Designing a minibinder against an RHS repeat protein

The target is an RHS repeat domain-containing protein from Gammaproteobacteria, possibly just one domain of it: DHSGRLIQRVDALGHSVEFGYDAYGRLLHLSNENHERYCFEWDALDRLLAQQDLDGSGRIYQYNPLDDVTAIHHIPAPNAEPELDGKDSAEPHTPLVHHFERDALGRLIRKRTDDGITEYAYDNADNLLAISFTDNQGDQQRLDYSYD

The starting design is a 66-residue helical minibinder: SAVRKARKLFEQLAEAGVITREEFETAFEKALAEWLASGDKTALNLKSKILAWVMEGRIERERRER

A model of the two together, with the target as the first chain:
């Protein structure tokens, strides 16, 4: 049953955090003493499907069959910046989508965003050797790392 | 194992920039200690505990920043 699940923690200063769960014990929300809450959704495979931050902004996660995160949709807060169709804006305000690719060992090798592409290289011990960013104009920046 | 499964999600969130590496490592350490003391040794329980500690850390930081 629900025995042993933490529903509230109060620190020595009286600050509190409250927790809410579904029937399966999955965290659905966590709120501060002002009743501002983070909210979460889970899929049928117990993977985090979505979260909502205190300002109403959020993230939606996509997975491949190996449970790797393959995309994250970043949802802006629903406040005073409405998304217009396309008639009067050259760059409509839309959710940002980040895409992730992995090698056969499950290591992150590429991240694709609206700003360009980031690539990651590793040695045989899974140490990160290099990060390269290529922007939409083809300009590249590179960081290299050394290990003993 | 349950630990490896739960760790994988949050490692990938850290790689994605959703959480910082420091947030992940701190939350994982605290969550694992609670999970080991619990009667529910499922990956689901550990995932929930890690998530809870990440968010608690953010709430505490927000309190300091007002």
């Amino acid at each position: 049953d629900h025995s042993g699940r933490l529903i509230q923690r109060v620190d020595a200063l009286g600050h509190s955090v409250e927790f809410g769960y579904d029937a399966y014990g999955r965290l659905l929300h966590l709120s501060n003493e002002n009743h501002e809450r983070y909210c979460f959704e889970w899929d049928a495979l117990d993977r985090l499907l979505a979260q909502q931050d205190l300002d109403g902004s959020g993230r939606i996660y996509q997975y491949n069959p190996l449970d790797d995160v393959t995309a994250i949709h970043h949802i802006p807060a629903p406040n005073a910046e409405p998304e217009l169709d396309g008639k009067d804006s050259a760059e409509p305000h839309t959710p940002l989508v980040h895409h992730f690719e992995r090698d056969a060992l499950g290591r992150l090798i590429r991240k694709r965003t609206d700003d360009g592409i980031t690539e990651y290289a590793y040695d045989n011990a899974d140490n990160l050797l290099a990060i390269s960013f290529t922007d939409n104009q083809g300009d590249q920046q590179r960081l290299d790392y050394s290990y003993d | 194992s349950a630990v490896r499964k739960a760790r994988k999600l949050f490692e990938q969130l850290a790689e994605a920039g959703v959480i910082t590496r420091e947030e992940f490592e701190t939350a994982f350490e605290k969550a694992l200690a609670e999970w080991l003391a619990s009667g529910d040794k499922t990956a689901l329980n550990l995932k929930s505990k890690i998530l809870a500690w990440v968010m608690e850390g953010r709430i505490e930081r927000e309190r300091r920043e007002r």

The site lies across the target's strands and adjoining loops. Binder helix 1 sits near target Tyr61, Asp68 and Phe100, while helix 3 runs over target Phe19, Leu27, Tyr38 and Trp42. Every structure and binding outcome here is a prediction from modelling, not a measurement.

1. Q: Binder Leu36 becomes Glu, and Glu56 becomes Leu. Leu36 has no lasting target contact; Glu56 pairs with target Arg9 and rests on Val17 and Phe19. How does binding shift, if at all? A: Predicted binding shifts upward, making this the running best. Leu56 lies against target Arg9 and Val17, and binder Arg63 gains a salt bridge to target Asp11. Glu36 stays off the interface. A nonpolar side chain probably suits this largely greasy patch, though neither substitution is tested alone.

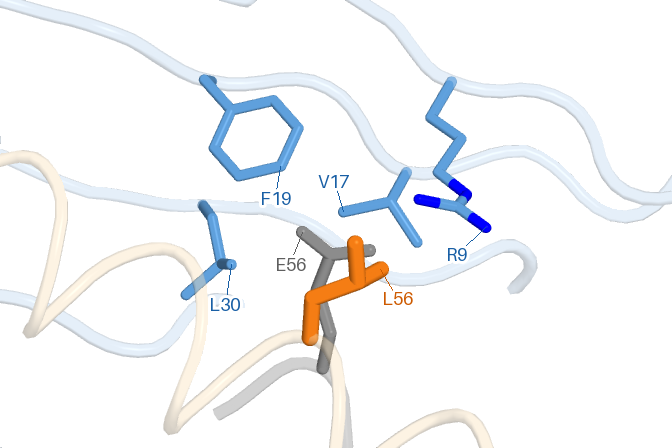
Glu56 to Leu beside target Arg9, Val17 and Phe19, with the old side chain gray, the new one orange and target residues blue. These views use one predicted model apiece and draw its polar contacts as dashes; a bond that most other predictions lack is treated as absent in the text.

2. Q: Next come binder Ser48 to Trp and Arg63 to Tyr. Ser48 hydrogen-bonds to the target backbone at Gly25 and Leu27; Arg63 pairs with target Asp11 and Glu33. What is the effect on affinity? A: Predicted affinity decreases sharply. Trp48 meets target Arg5, Tyr21 and Leu27, and Tyr63 meets His15 and Glu33, but the hydrogen bonds and salt bridges vanish. Bulk probably fits poorly where serine sits so close to the backbone.

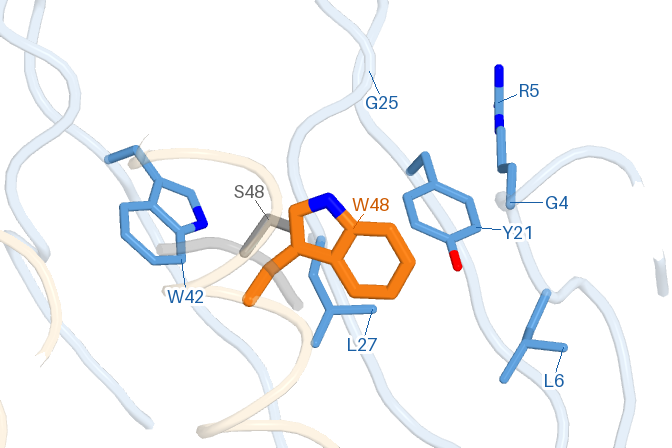
Ser48 to Trp near target Tyr21, Gly25 and Leu27.

3. Q: Binder Gln12 hydrogen-bonds to target Asp68 and the Val69 backbone, and binder Glu15 pairs with target Arg102. Do Gln12 to Leu and Glu15 to Arg do anything to binding? A: Yes, they weaken it in the model. Leu12 contacts target Val69, Phe100 and Leu108, while Arg15 hydrogen-bonds to Lys111 and Tyr122. Trading an acid for a base near target Arg102 may outweigh those gains.

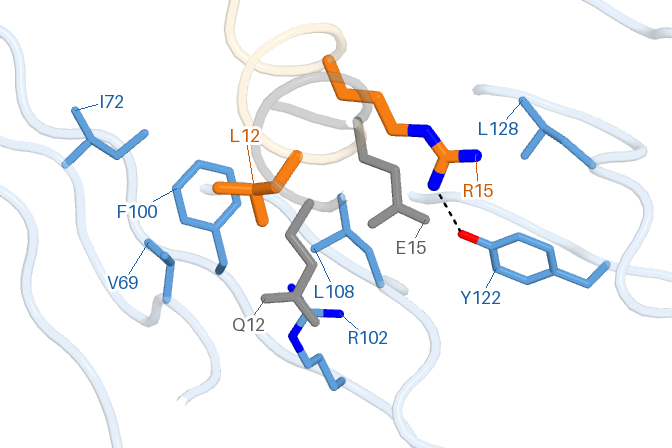
Gln12 to Leu and Glu15 to Arg near target Val69, Phe100 and Arg102.

4. Q: The binder takes Ala14 to Val, Asn45 to Gly and Arg58 to Gln, all at positions without persistent target contact. How does predicted affinity change? A: It rises, and all three substitutions join the running best. The new residues also stay clear of the target, so contacts do not explain the gain.

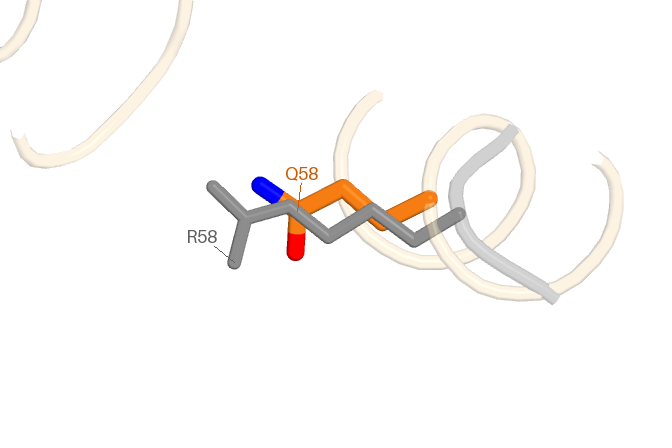
Arg58 to Gln, with no target residue near enough to draw.

5. Q: Binder Lys8 engages target Asp68 and the Leu66 backbone; binder Arg63 engages target His15, Ser16 and Glu33. Might Lys8 to Ala with Arg63 to Gln bind more poorly? A: Yes, much poorer binding is expected. Ala8 loses touch with the target, and Gln63 only grazes its Asp11 and His15. Removing positive charges from two separate acidic patches is the likely cost.

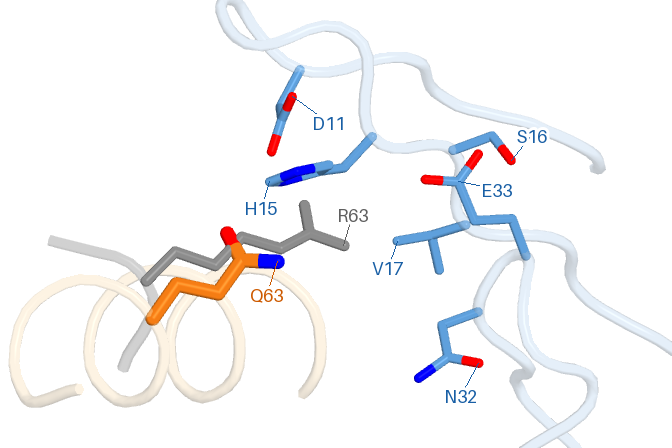
Arg63 to Gln near target Asp11, His15 and Glu33.

6. Q: Binder Gln12 bonds to target Asp68 and Val69, and binder Leu51 nestles against target Leu27, Phe40 and Trp42. Would Gln12 to Met with Leu51 to Phe strengthen the grip? A: No, the predicted grip is far weaker. The binder cannot be placed reliably, so its contacts are unknown. Crowding by the ring at 51 is only a guess.

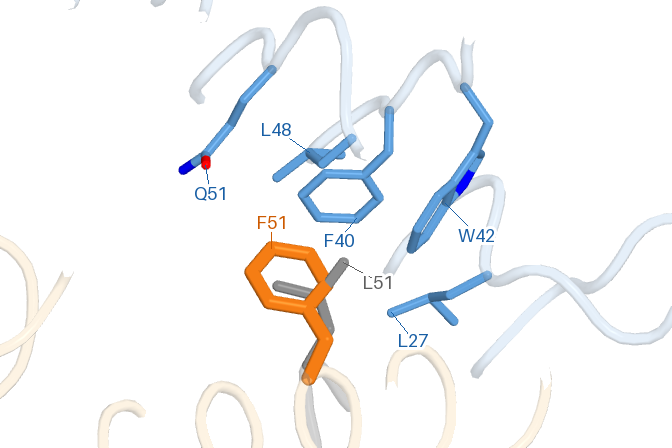
Leu51 to Phe near target Leu27, Phe40 and Trp42.

7. Q: Binder Glu62 just brushes target Tyr38, while binder Arg63 engages target His15, Ser16 and Glu33. Which way does binding shift with Glu62 to Val and Arg63 to Phe? A: It shifts downward in the model. Val62 makes no lasting contact, and Phe63 keeps only target His15. The missing salt bridge and backbone hydrogen bond probably matter.

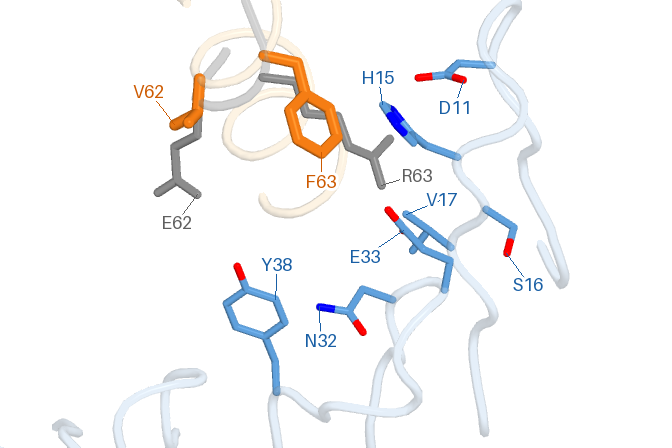
Arg63 to Phe and Glu62 to Val near target His15, Glu33 and Tyr38.

8. Q: Consider binder Leu9 to Asp, Trp53 to His and Leu56 to Ala. Leu9 rests on target Tyr63, Trp53 on target Leu6, and Leu56 on target Arg9, Val17 and Phe19. What happens to affinity? A: Predicted affinity decreases greatly. His53 hydrogen-bonds to target Arg9, but Asp9 leaves Tyr63 and Ala56 no longer reaches Val17. Lost nonpolar packing on both helices is a plausible cause.

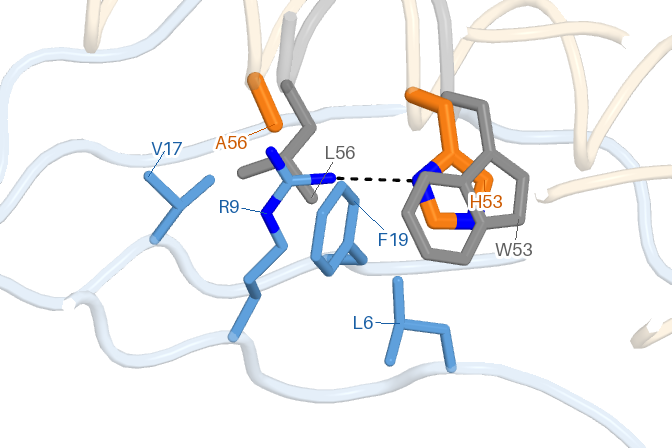
Leu56 to Ala and Trp53 to His near target Leu6, Arg9 and Val17.

9. Q: Binder Glu34 skims target Gly4 and Leu6, Ile59 covers target Val17, Leu30 and Tyr38, and Glu60 pairs with target Arg9. Do Glu34 to Leu, Ile59 to Met and Glu60 to Arg affect binding? A: Yes, they are predicted to weaken it. Met59 keeps the packing and adds target Asn32, while Leu34 and Arg60 make only glancing contact. Reversing the charge beside target Arg9 may be responsible.

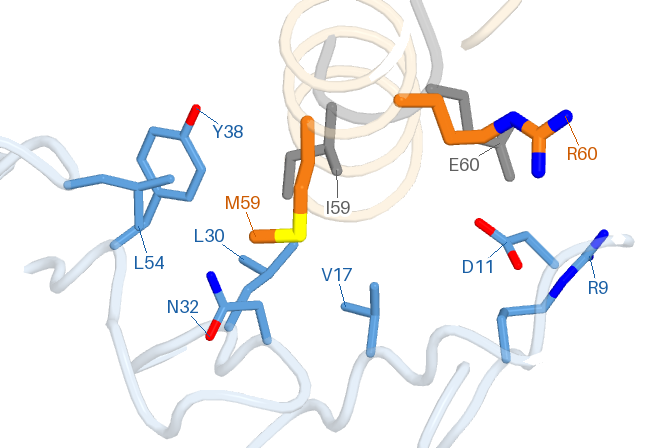
Ile59 to Met and Glu60 to Arg near target Arg9, Val17 and Tyr38.

10. Q: Binder Ala16 touches target Phe100, while Leu56 and Ile59 span target Arg9, Val17, Phe19, Leu30 and Tyr38. What change in predicted affinity follows Ala16 to Val, Leu56 to Ala and Ile59 to Trp? A: It falls. Val16 adds target Val69 and Ile72, but Ala56 hardly reaches the surface and Trp59 trades target Leu30 for Asn32. Extra bulk elsewhere apparently cannot compensate for the shortened side chain at 56.

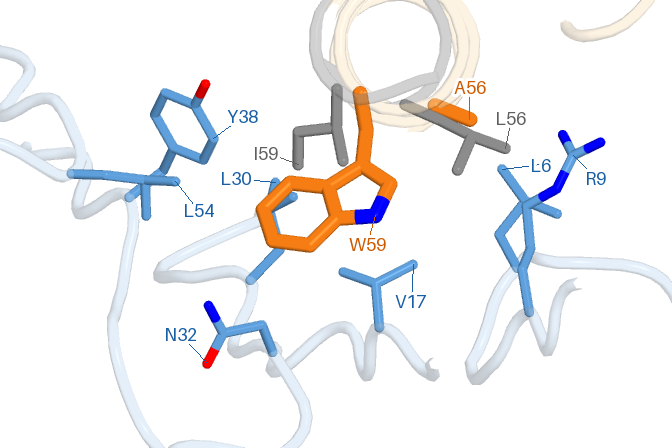
Ile59 to Trp and Leu56 to Ala near target Val17, Leu30 and Tyr38.

11. Q: Binder Ile59 covers target Val17, Leu30 and Tyr38, and binder Glu60 pairs with target Arg9. Might Ile59 to Leu with Glu60 to Trp bind more poorly? A: Yes, poorer binding is expected. Leu59 retains only target Val17, and Trp60 merely grazes Arg9. Side-chain shape may matter at 59, though the lost salt bridge could also contribute.

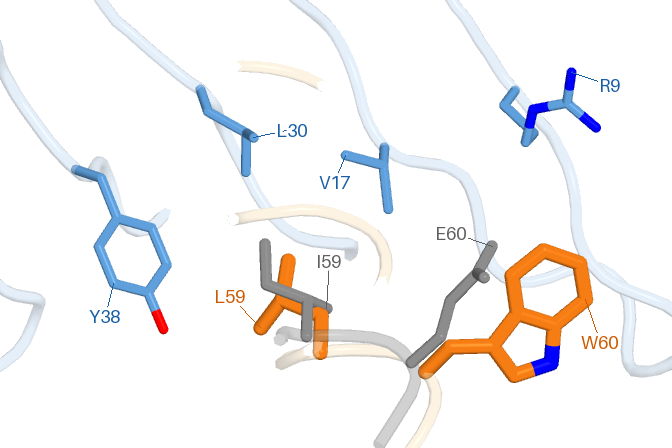
Ile59 to Leu and Glu60 to Trp near target Arg9, Val17 and Leu30.

12. Q: Binder Trp53 touches target Leu6; Met55, target Leu30, Tyr38 and Phe40; and Leu56, target Arg9, Val17 and Phe19. Would Trp53 to Gly, Met55 to Phe and Leu56 to Glu tighten the grip? A: No, the modelled grip weakens. Phe55 keeps its partners and adds target Gln51, but Gly53 loses contact. Glu56 gives up target Phe19 and takes over binder Glu60's salt bridge to Arg9. Thinner packing probably hurts, and glycine may loosen the helix.

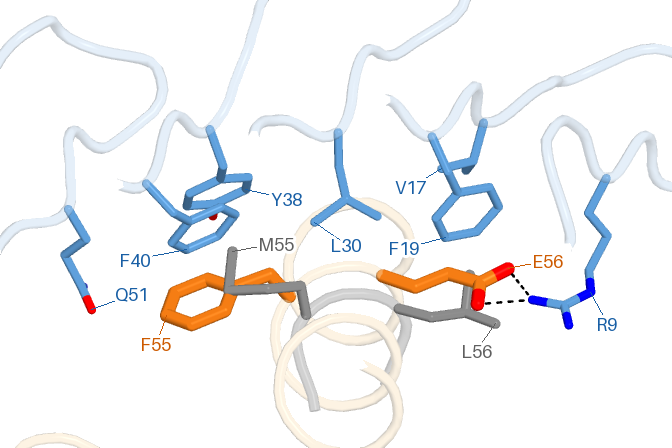
Met55 to Phe and Leu56 to Glu near target Arg9, Phe19 and Phe40.

13. Q: Binder Leu56 lies on target Arg9, Val17 and Phe19, and binder Arg63 engages target His15, Ser16 and Glu33. How does binding shift with Leu56 to Glu and Arg63 to Tyr? A: Predicted binding shifts downward. Tyr63 keeps only target His15. Glu56 leaves target Val17 and again pairs with Arg9 in place of binder Glu60, so it probably adds little to offset the losses.

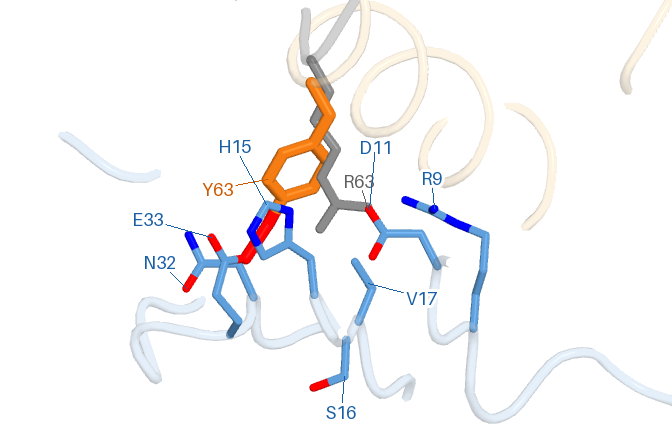
Arg63 to Tyr near target His15, Ser16 and Glu33.

14. Q: Binder Leu44 contacts target Arg26, Trp42 and Asp46, and binder Lys49 skims target Arg5. What do Leu44 to Arg and Lys49 to Phe do to affinity? A: Predicted affinity increases, and this becomes the running best. Arg44 pairs with target Asp46 and lies along Tyr24, despite the like charge of nearby Arg26. Phe49 only brushes the target. Binder Trp53 settles on target Arg9, while Glu60 loses its salt bridge there. The Asp46 pairing may help, as may removing a lysine near target Arg5.

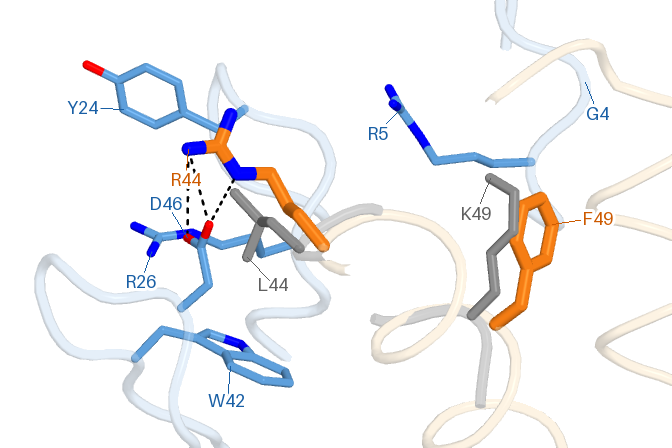
Leu44 to Arg and Lys49 to Phe near target Arg5, Arg26 and Asp46.

15. Q: Binder Arg44 now pairs with target Asp46, and Leu56 covers target Arg9, Val17 and Phe19. Do Arg44 to Leu and Leu56 to Glu change binding at all? A: Yes, predicted binding weakens. Leu44 regains target Trp42 but loses Tyr24 and the salt bridge. Glu56 pairs with target Arg9 but leaves Phe19. Either reversal could account for the drop.

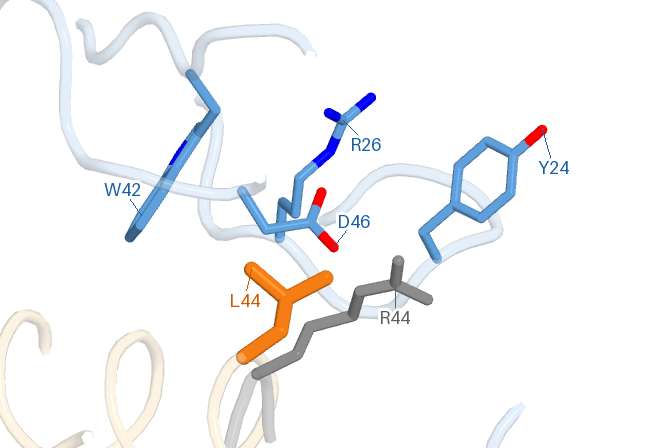
Arg44 to Leu near target Tyr24, Trp42 and Asp46.

16. Q: Binder Lys8 engages target Leu66 and Asp68, Glu34 skims target Leu6 and Arg9, and Leu51 sits against target Leu27, Phe40 and Trp42. How does predicted affinity respond to Lys8 to Asp, Glu34 to Ala and Leu51 to Lys? A: It falls. Asp8 and Ala34 scarcely meet the target. Lys51 keeps the packing and hydrogen-bonds to target Gln51. An acid facing an acidic loop and a charge in a greasy pocket are both plausible penalties.

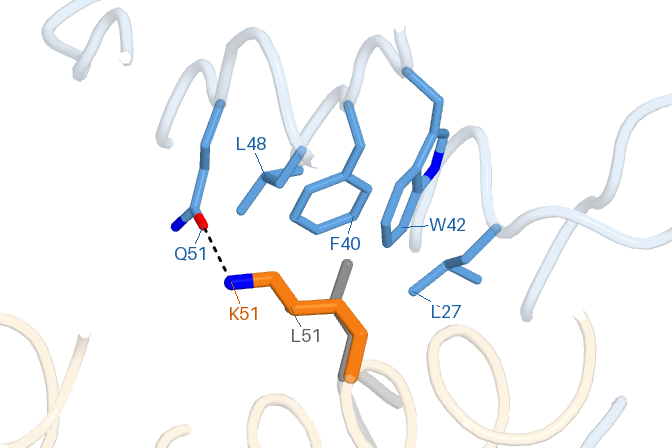
Leu51 to Lys near target Phe40, Trp42 and Gln51.

17. Q: Binder Arg44 pairs with target Asp46, and binder Trp53 leans on target Arg9. Might Arg44 to Leu with Trp53 to Tyr bind more poorly? A: Yes, poorer binding is expected. Tyr53 replaces packing on target Arg9 with a hydrogen bond, and Leu44 again forfeits the salt bridge. This repeat suggests that arginine helps at 44, without isolating it.

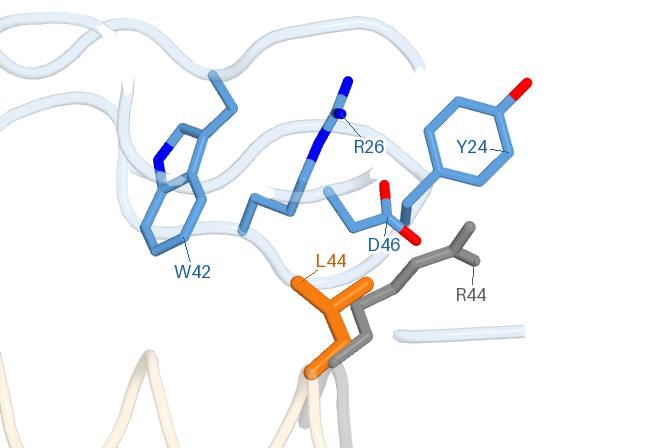
Arg44 to Leu beside target Arg26, Trp42 and Asp46.

18. Q: Binder Gln12 bonds to target Asp68 and Val69, Leu56 covers target Arg9, Val17 and Phe19, and Arg63 pairs with target Asp11 and Glu33. Would Gln12 to Phe, Leu56 to Met and Arg63 to Tyr strengthen the grip? A: No, predicted binding stays roughly where it was, and the running best stands. Phe12 contacts target Val69, Phe100 and Arg102, Met56 adds target Asp11, and Tyr63 keeps only His15. New packing may balance the lost polar bonds, so neither Gln12 nor Arg63 appears indispensable.

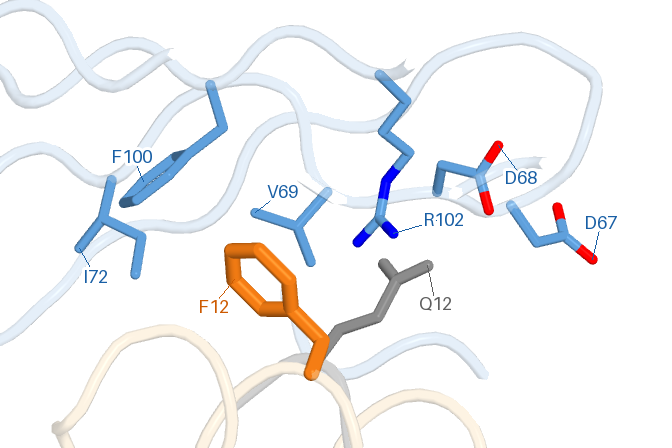
Gln12 to Phe near target Val69, Phe100 and Arg102.

19. Q: Binder Glu15 pairs with target Arg102 and touches Leu108, while binder Arg66 pairs with target Glu33. How does binding shift with Glu15 to His and Arg66 to Gln? A: It shifts downward in the model. His15 only grazes target Leu108, and Gln66 loses contact. The broken salt bridges are the likely cause, even though binder Glu60 regains target Arg9.

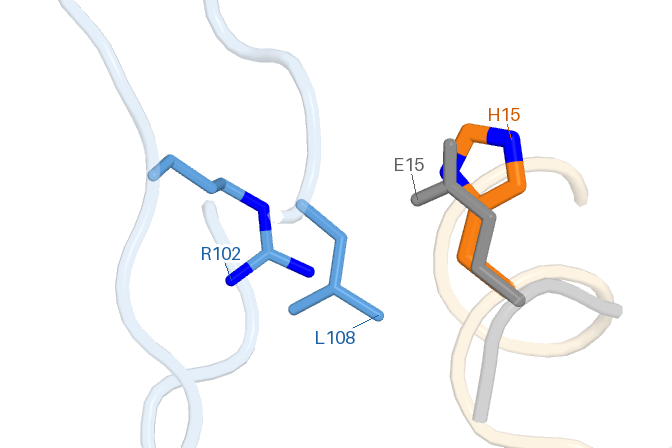
Glu15 to His near target Arg102 and Leu108.

The overall best is design 14, carrying Ala14 to Val, Leu36 to Glu, Leu44 to Arg, Asn45 to Gly, Lys49 to Phe, Glu56 to Leu and Arg58 to Gln. It is predicted to bind far better than the starting design, with a confidently modelled interface: SAVRKARKLFEQLVEAGVITREEFETAFEKALAEWEASGDKTARGLKSFILAWVMLGQIERERRER

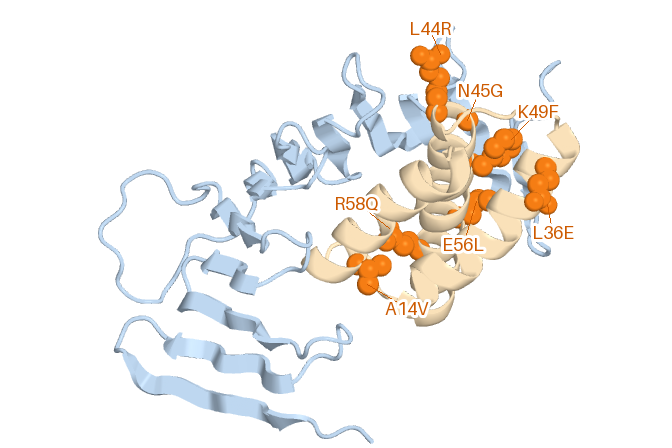
The final complex, with the target pale blue, the binder pale orange and side chains that differ from the start as orange spheres.

What does this target want? The predictions favor a nonpolar face on binder helix 3: Leu51, Met55, Leu56 and Ile59 cover target Val17, Phe19, Leu27, Leu30, Tyr38, Phe40 and Trp42. Trp53 leans on target Arg9, and a small Ser48 bonds to the target backbone. On helix 1, Leu9, Leu13 and Ala16 meet target Tyr63, Tyr61 and Phe100, with Gln12, or possibly Phe, alongside.

Around that packing, the predictions favor complementary charges: binder Lys8 for target Asp68, Glu15 for target Arg102, Arg44 for target Asp46, and Arg63 and Arg66 for target Asp11 and Glu33. They disfavor removing or reversing those charges without compensation, adding bulk at binder positions 48 or 51, and placing alanine or charged residues at the greasy positions 9, 51 and 56. Because every design changes several residues together, these preferences remain inferences.